Scientist: The target is a PTS EIIB type-4 domain-containing protein from Bacillota: MSTKIKLARIDKRLLHATVALNWNQFIDADNVLIVDPDYVNDPFIADVMQLCLPKTMKVKIFSIEQFLEYINEGRNIKAMVIFPNLSVACDAVKAGFRTKEIQMPYPASRMMIKSLSDYFSEEDIEKIRYIQSQGIRMFFQTAPFDNKDYSIFKK

The starting nanobody, numbered sequentially, is: QVQLQESGGGLVQAGGSLRLSCAASGYVFSFDLMGWYRQAPGKEREFVAAISKGGTTFYADSVKGRFTISRDNAKNTVYLQMNSLKPEDTAVYYCAANDIEEKPRTYWGQGTQVTVSS

The predicted pose of the binder on its target:
């Protein structure tokens, strides 16, 4: 038995609980696992997020190490995993996190993105390349009905 | 240095009302989230209510319909209007505030005592 990763997403807007609400109808998750070292022991943020979600859905905030322990304990859960930024996601992958793919929303809609350098710094591109080197596909998808857009993440 | 100061606590008879205020000093931006917790003797601190910068409100089931949270963003002040008070509402009430974008941590006040007598 193991944790099933139904969604892995990078999204800064953790307090905008609409991310979890919008996706829950489509990905059939029962747990929201937030990997945020800055908030791991903050009950206020966790309490507010839990109030935004159905009572059947549990929210937990983890450090990277706590997250890995939690998902590796053979739990029978269906998880939505949220990272606040690319740096935390990359660090989790460096620490052993594996999944099939990680999504992120498109950046601000007024910019056309034709290559990674149109949006990402060189430091961020190095993190993206590291994640990809571990067999993890990356793509843009802002909302559940949007198409998955792998185009700029392919060389 | 950010400080939160609660006021408005006191002794009130059951069925009465109190209005709590919490003013933040030492912070120039509006907090993304402000709210209230309470702690009765011998019990764990529990969530009461919260309000976002945009005015979205959140309430614990035990206070819904009786308590109203509001805020003044310009003053970095949050209010809790407590009506139809019950002895079970007796607790120290703590203010909480968080600004996720600037510094992602929660600030806590020192607390104000609310005592509801029968």
């Amino acid at each position: 038995m193991s944790t099933k990763i139904k969604l892995a997403r990078i999204d800064k807007r953790l307090l905008h609980a609409t991310v979890a609400l919008n996706w829950n109808q489509f990905i059939d998750a029962d747990n929201v696992l937030i990997v945020d070292p800055d908030y791991v022991n903050d009950p206020f943020i966790a309490d507010v997020m839990q109030l935004c979600l159905p009572k059947t859905m549990k929210v937990k905030i983890f450090s990277i190490e706590q997250f890995l322990e939690y998902i590796n304990e053979g739990r029978n859960i269906k998880a939505m995993v949220i990272f606040p930024n690319l740096s935390v996601a990359c660090d989790a992958v460096k620490a052993g996190f594996r999944t099939k793919e990680i999504q992120m929303p498109y950046p601000a809609s007024r910019m056309m993105i034709k290559s990674l350098s149109d949006y990402f710094s060189e430091e961020d591109i190095e993190k993206i390349r590291y994640i990809q080197s571990q067999g993890i596909r990356m793509f843009f998808q802002t909302a559940p009905f949007d198409n998955k857009d792998y185009s700029i993440f392919k060389k | 240095q950010v400080q939160l100061q609660e006021s408005g606590g006191g002794l009130v008879q059951a069925g009465g009302s109190l209005r709590l205020s919490c003013a933040a000093s030492g912070y120039v931006f509006s907090f993304d989230l402000m709210g209230w917790y309470r702690q009765a003797p011998g019990k764990e601190r529990e969530f009461v209510a919260a309000i976002s910068k945009g005015g979205t409100t959140f309430y614990a089931d035990s206070v819904k319909g009786r308590f109203t949270i509001s805020r003044d963003n310009a003053k970095n002040t949050v209010y809790l209007q407590m009506n139809s008070l019950k002895p079970e509402d007796t607790a120290v009430y703590y203010c909480a505030a968080n600004d996720i974008e600037e510094k992602p941590r929660t600030y806590w006040g020192q607390g104000t005592q609310v005592t509801v007598s029968s």

Colleague: All structures and binding effects here are computed, so they are plausible estimates rather than measurements.

Scientist: Does p.Gly35Asp in the binder's CDR1 make the association less stable?

Colleague: Yes, it is predicted to be far less stable. Gly35 only grazes target Phe44, and with aspartate no reliable binding arrangement emerges. A charge probably fits poorly beside that ring.

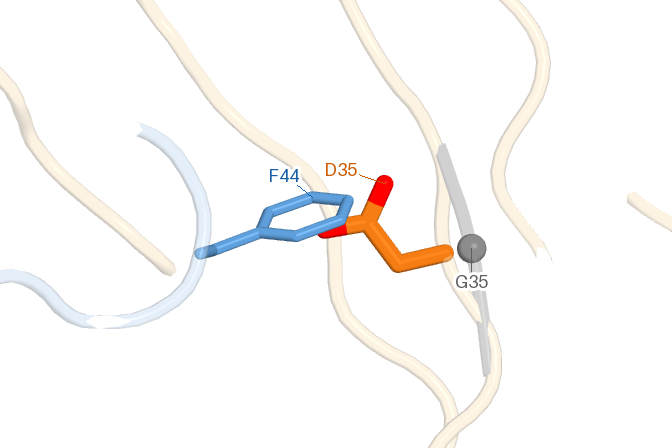
Replacement p.Gly35Asp overlaid on the earlier pose near target Phe44, with the old residue gray, the new orange and target residues blue. In every panel, a dashed line is a polar contact in that particular model; a bond that most other predictions lack is treated as absent in the text.

Scientist: Is combining p.Ala96Glu, p.Pro104Val and p.Arg105Lys in CDR3 harmful or helpful?

Colleague: Very harmful, the prediction suggests. Originally, Ala96 rests against target Phe44, Pro104 meets target Asp38 and Tyr39, and Arg105 makes little contact. The variant cannot be placed confidently. Burying glutamate may be responsible, but this round isolates no replacement.

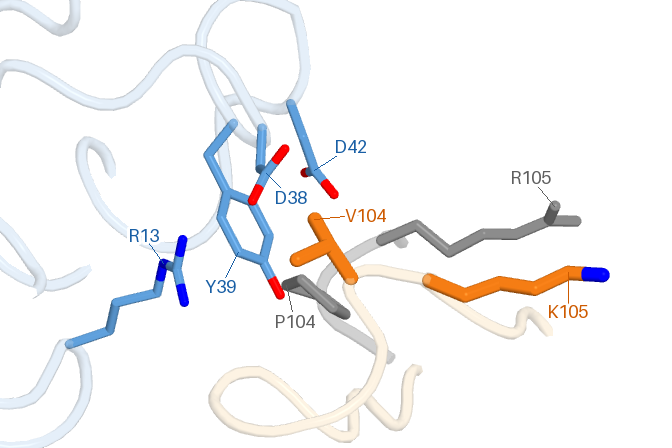
Replacements p.Pro104Val and p.Arg105Lys near target Arg13, Asp38, Tyr39 and Asp42.

Scientist: What is the binding consequence of p.Gly35Gln?

Colleague: Greatly reduced predicted binding, with no dependable pose. Since a neutral side chain also fails, the likely problem is lack of room beside target Phe44.

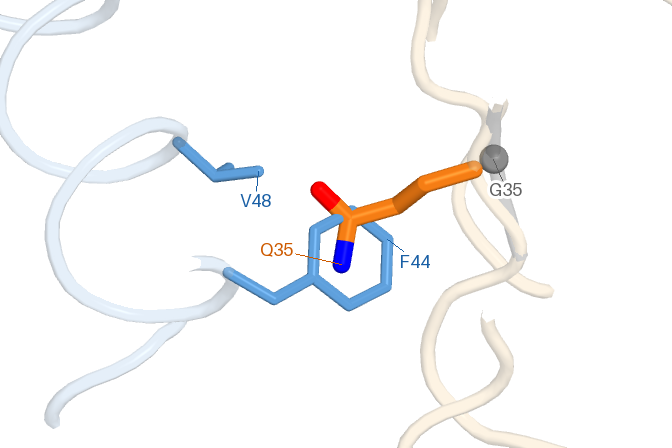
Replacement p.Gly35Gln overlaid on the earlier pose near target Phe44 and Val48.

Scientist: Tighter or looser after p.Phe58Trp, p.Ala97Met and p.Thr106Val?

Colleague: Looser, as modelled. In CDR2, Trp58 keeps phenylalanine's contacts with target Val48, Leu51 and Cys52, while binder position 97 stays marginal. Val106 loses threonine's hydrogen bonds to target Asp42 and its packing against Phe44, a plausible but unisolated cause.

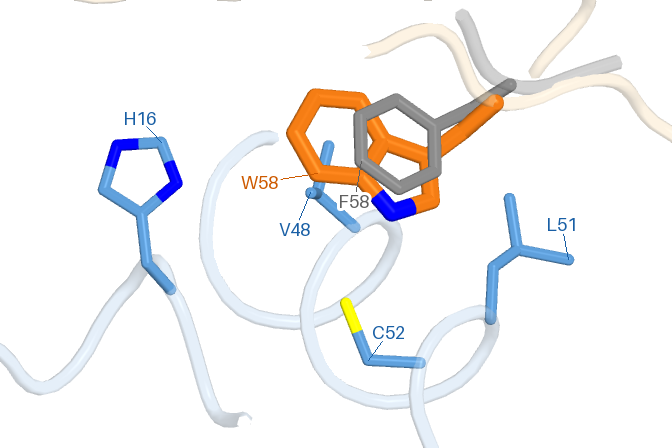
Replacement p.Phe58Trp near target His16, Val48, Leu51 and Cys52.

Scientist: Does p.Pro104Phe destabilise the association?

Colleague: Yes, computed stability falls. Proline lies against target Asp38 and Tyr39, whereas phenylalanine merely brushes Tyr39. Binder Asp61 also loses its salt bridge to target Lys55, and binder Ile100 its packing against Tyr39.

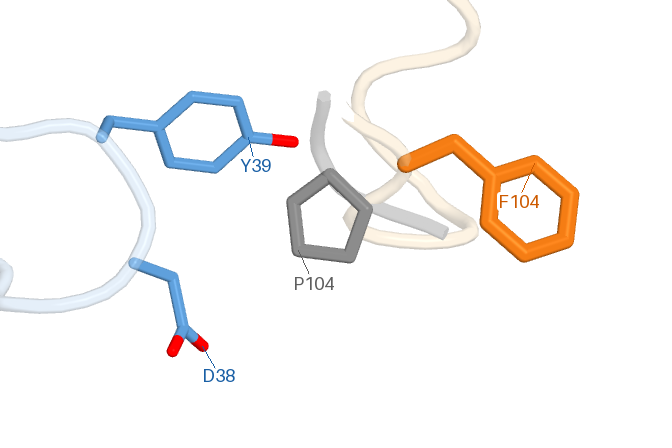
Replacement p.Pro104Phe near target Asp38 and Tyr39.

Scientist: Do p.Phe58Val, p.Asn98Arg and p.Pro104Glu together help or harm?

Colleague: They harm predicted binding greatly, leaving the pose uncertain. Asn98 normally hydrogen-bonds to target Tyr39 and nestles against Tyr39, Phe44 and Ile45. Arginine may crowd that site, valine offers less surface, and glutamate may repel target Asp38, but their effects cannot be separated.

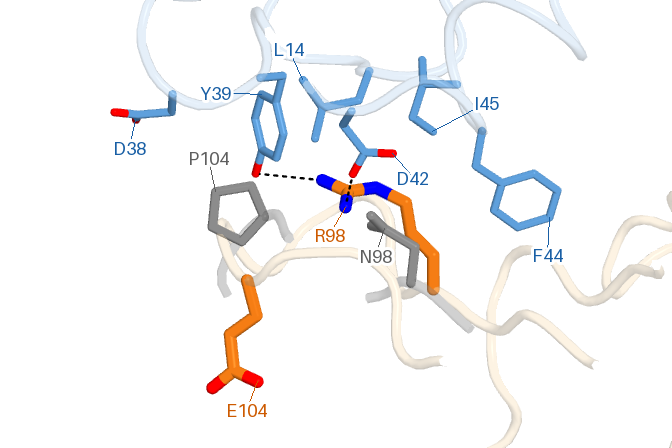
Replacements p.Asn98Arg and p.Pro104Glu near target Asp38, Tyr39, Phe44 and Ile45.

Scientist: Summarise the effect of p.Ala50Met in CDR2.

Colleague: Binding is expected to drop sharply. Alanine's methyl group touches target Phe44, while methionine yields no convincing complex, presumably because it is too long.

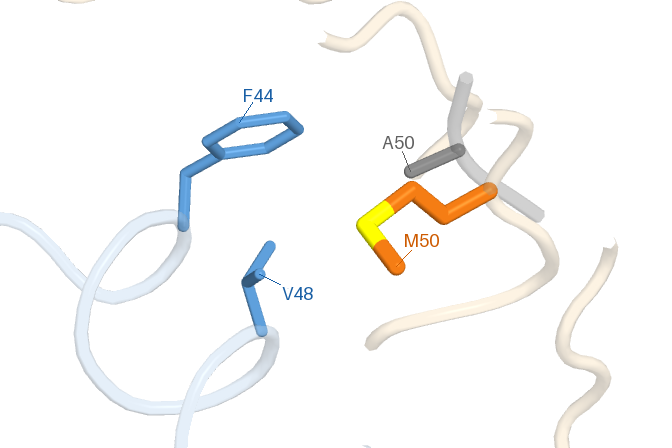
Replacement p.Ala50Met near target Phe44 and Val48.

Scientist: Tighter or looser with p.Leu33Phe in CDR1?

Colleague: Looser, by prediction. Leucine fits against target Phe44 and Val48, and with phenylalanine the binder's placement becomes unreliable. Both are hydrophobic, so shape probably matters.

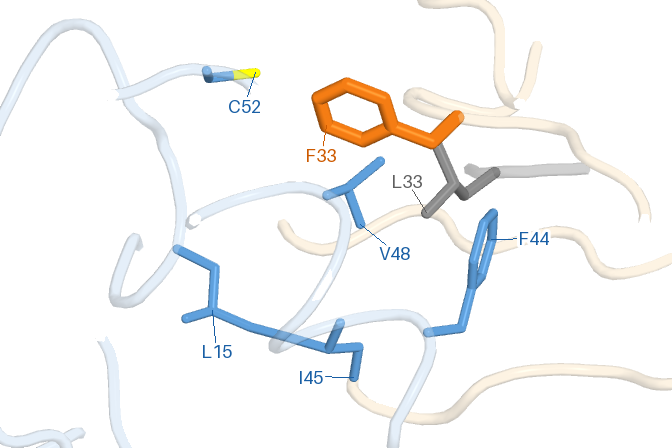
Replacement p.Leu33Phe near target Leu15, Phe44, Ile45 and Val48.

Scientist: Does p.Thr106Val alone make the complex less stable?

Colleague: Yes, the modelled complex is less stable. Valine is about threonine's size and touches target Asp42 and Phe44, but the hydrogen bonds to Asp42 disappear. That suggests threonine's hydroxyl matters.

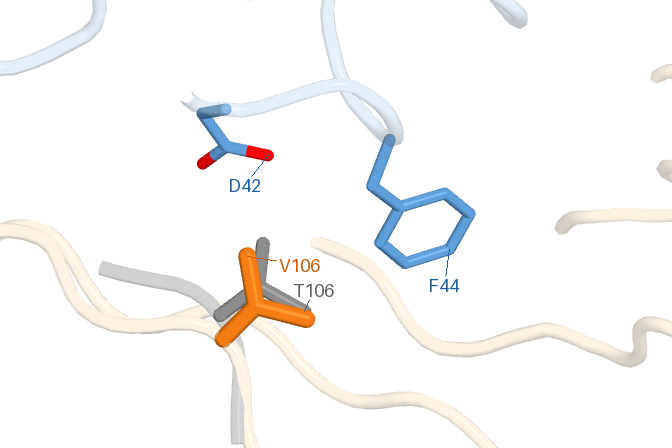
Replacement p.Thr106Val near target Asp42 and Phe44.

Scientist: Is p.Thr106Trp harmful or helpful?

Colleague: Apparently very harmful, with no trustworthy pose predicted. Tryptophan removes the hydroxyl that bonds to target Asp42 and probably adds too much bulk beside Phe44.

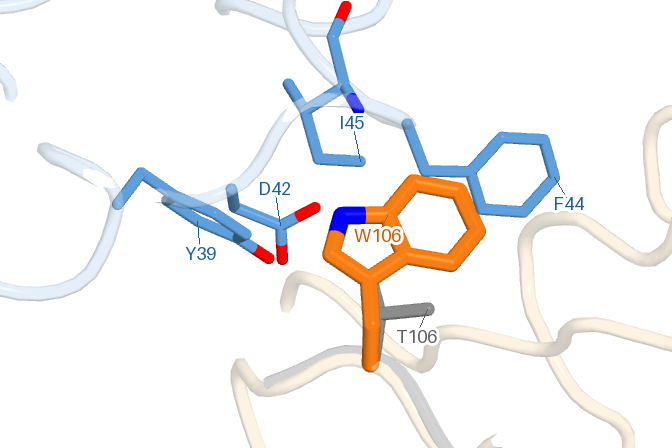
Replacement p.Thr106Trp overlaid on the earlier pose near target Tyr39, Asp42, Phe44 and Ile45.

Scientist: What does p.Ala96Phe do to binding?

Colleague: It greatly reduces computed binding. Alanine sits against target Phe44, and the variant finds no clear placement. Aromatic rings can stack, but there seems to be no space here.

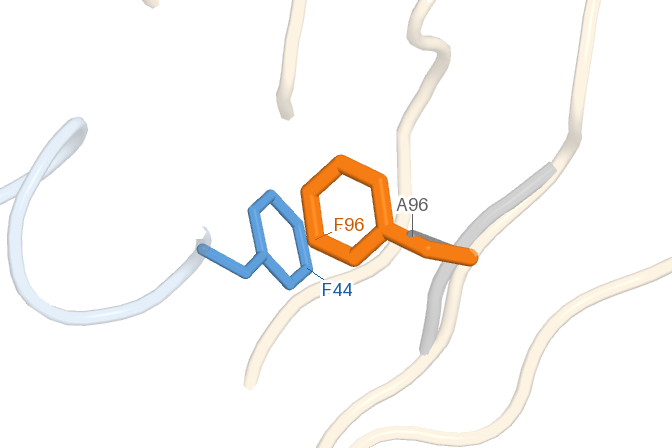
Replacement p.Ala96Phe overlaid on the earlier pose near target Phe44.

Scientist: Tighter or looser after p.Pro104Arg?

Colleague: Much tighter, according to the prediction. Arginine keeps proline's packing against target Asp38 and Tyr39 and adds salt bridges to Asp36 and Asp38, so a long, positive side chain appears to suit this acidic patch. Elsewhere, binder Glu101 pairs with target Lys12, and binder Arg105 gains a backbone hydrogen bond with Tyr39, although the binder's Asp61 salt bridge and Ile100 packing against Tyr39 go. This displaces the starting sequence as the best design so far.

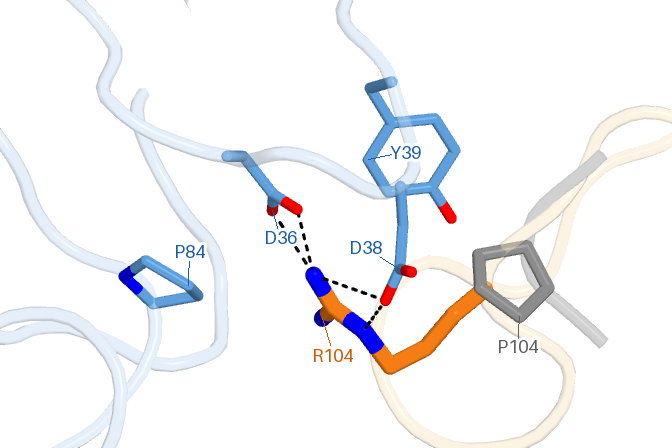
Replacement p.Pro104Arg near target Asp36, Asp38, Tyr39 and Pro84.

Scientist: Does adding p.Phe29Thr, p.Asp32Glu and p.Ser52Trp make the association less stable?

Colleague: No, predicted stability rises. None of the old residues touches the target consistently, nor does Thr29. The longer Glu32 reaches target Arg13 for a salt bridge, and Trp52 covers target His16, Val48, Met49 and Cys52, while binder Arg105 loses its backbone bond. Either new interaction could explain the gain, and all three replacements carry forward.

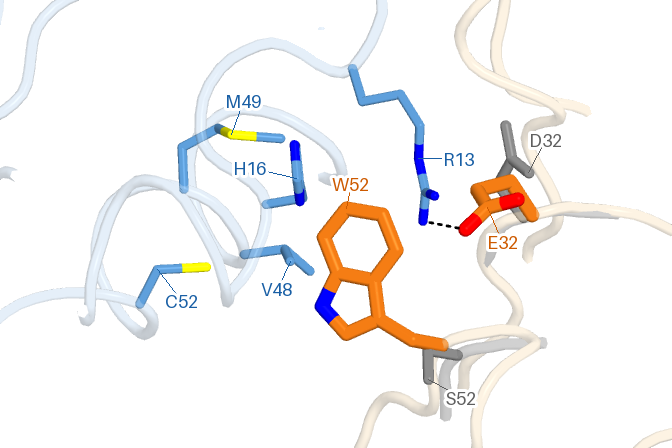
Replacements p.Ser52Trp and p.Asp32Glu near target Arg13, His16, Val48, Met49 and Cys52.

Scientist: Does p.Phe58Ile help or harm?

Colleague: Neither, apparently, as modelled binding is about the same. Isoleucine keeps contact with target Leu51 but loses Cys52, and binder Trp52 loses target Met49. The ring seems dispensable, though the best design so far retains Phe58.

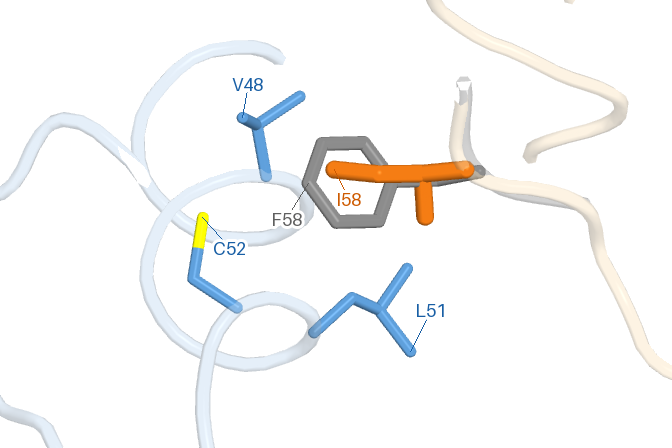
Replacement p.Phe58Ile near target Val48, Leu51 and Cys52.

Scientist: Summarise the consequence of p.Ile100Leu in CDR3.

Colleague: Enhanced predicted binding, so it is kept. Isoleucine touches target Arg13 and Leu14 and has a backbone hydrogen bond with Tyr39, whereas leucine packs against Arg13 and Tyr39. Binder Glu32, Trp52 and Arg104 gain packing with target Arg13, Leu15 and Pro84 respectively, while binder Thr106 loses its backbone bond to target Asp42. Moving the branch point may let neighbouring residues settle closer.

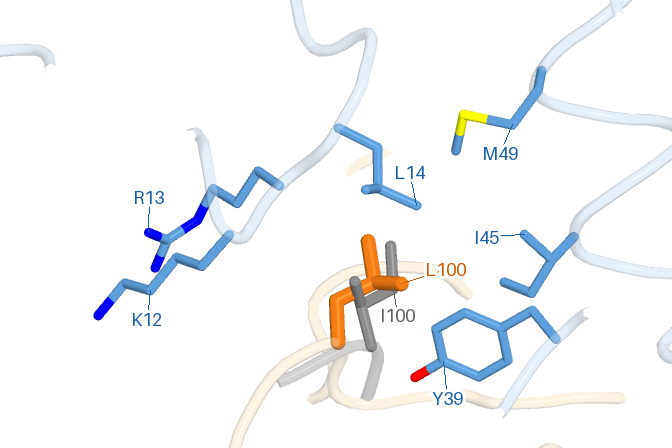
Replacement p.Ile100Leu near target Arg13, Leu14, Tyr39 and Ile45.

Scientist: Tighter or looser with p.Glu32Tyr, p.Ala50Met and p.Arg105Ile?

Colleague: Far looser, as computed. Tyr32 gives up the salt bridge to target Arg13 and only skims Leu15. Met50 packs against target Val48, and binder position 105 remains peripheral. Binder Tyr37 loses a hydrogen bond to the backbone of target Pro43, and binder Phe47 and Trp52 lose target Asp47 and Met49 respectively. Lost charge pairing and methionine's bulk may both contribute.

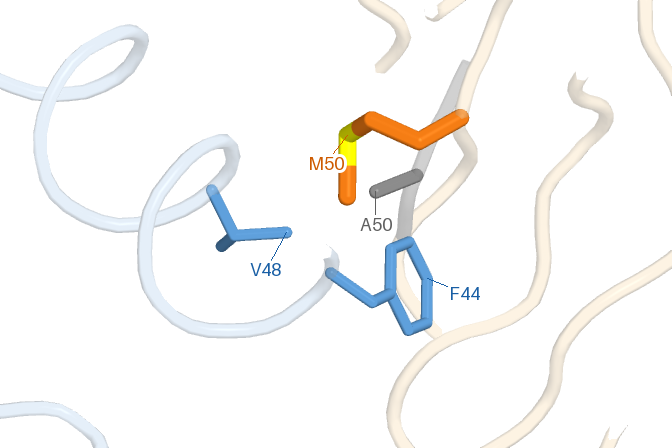
Replacement p.Ala50Met near target Phe44 and Val48.

Scientist: Which design is best overall?

Colleague: The one carrying p.Phe29Thr, p.Asp32Glu, p.Ser52Trp, p.Ile100Leu and p.Pro104Arg, which has a confidently modelled interface and is predicted to bind far better than the start: QVQLQESGGGLVQAGGSLRLSCAASGYVTSFELMGWYRQAPGKEREFVAAIWKGGTTFYADSVKGRFTISRDNAKNTVYLQMNSLKPEDTAVYYCAANDLEEKRRTYWGQGTQVTVSS

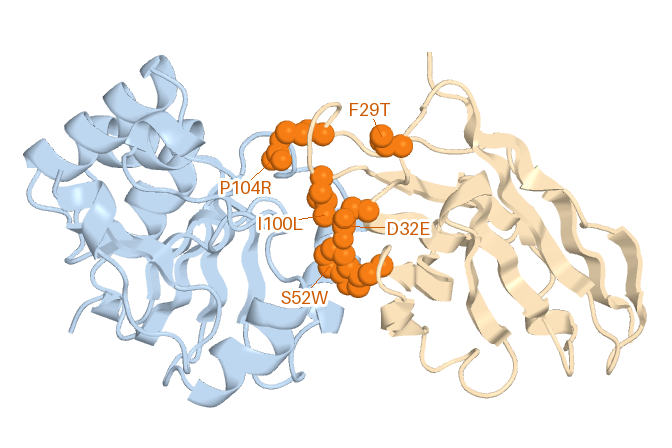
The final complex, with the target pale blue, the binder pale orange and changed side chains as orange spheres.

Scientist: What does this target want from a binder?

Colleague: The predictions favor a close fit around target Phe44, supplied by binder Leu33, Tyr37, Asn98 and Trp108, with small residues at 35, 50 and 96. Further along that target helix, they favor hydrophobic cover from binder Phe47, Trp52 and either phenylalanine or isoleucine at 58. Leucine at 100 is preferred against target Arg13 and Tyr39.

Around this core, they favor polar partners: binder Arg104 for target Asp36 and Asp38, binder Thr106 for target Asp42, and binder Glu32 and Glu101 for target Arg13 and Lys12. The benefits of Glu32 and Trp52 are never separated. The changes they discourage are adding bulk or charge beside target Phe44, removing the hydroxyl at binder position 106, and facing the acidic patch with phenylalanine at 104.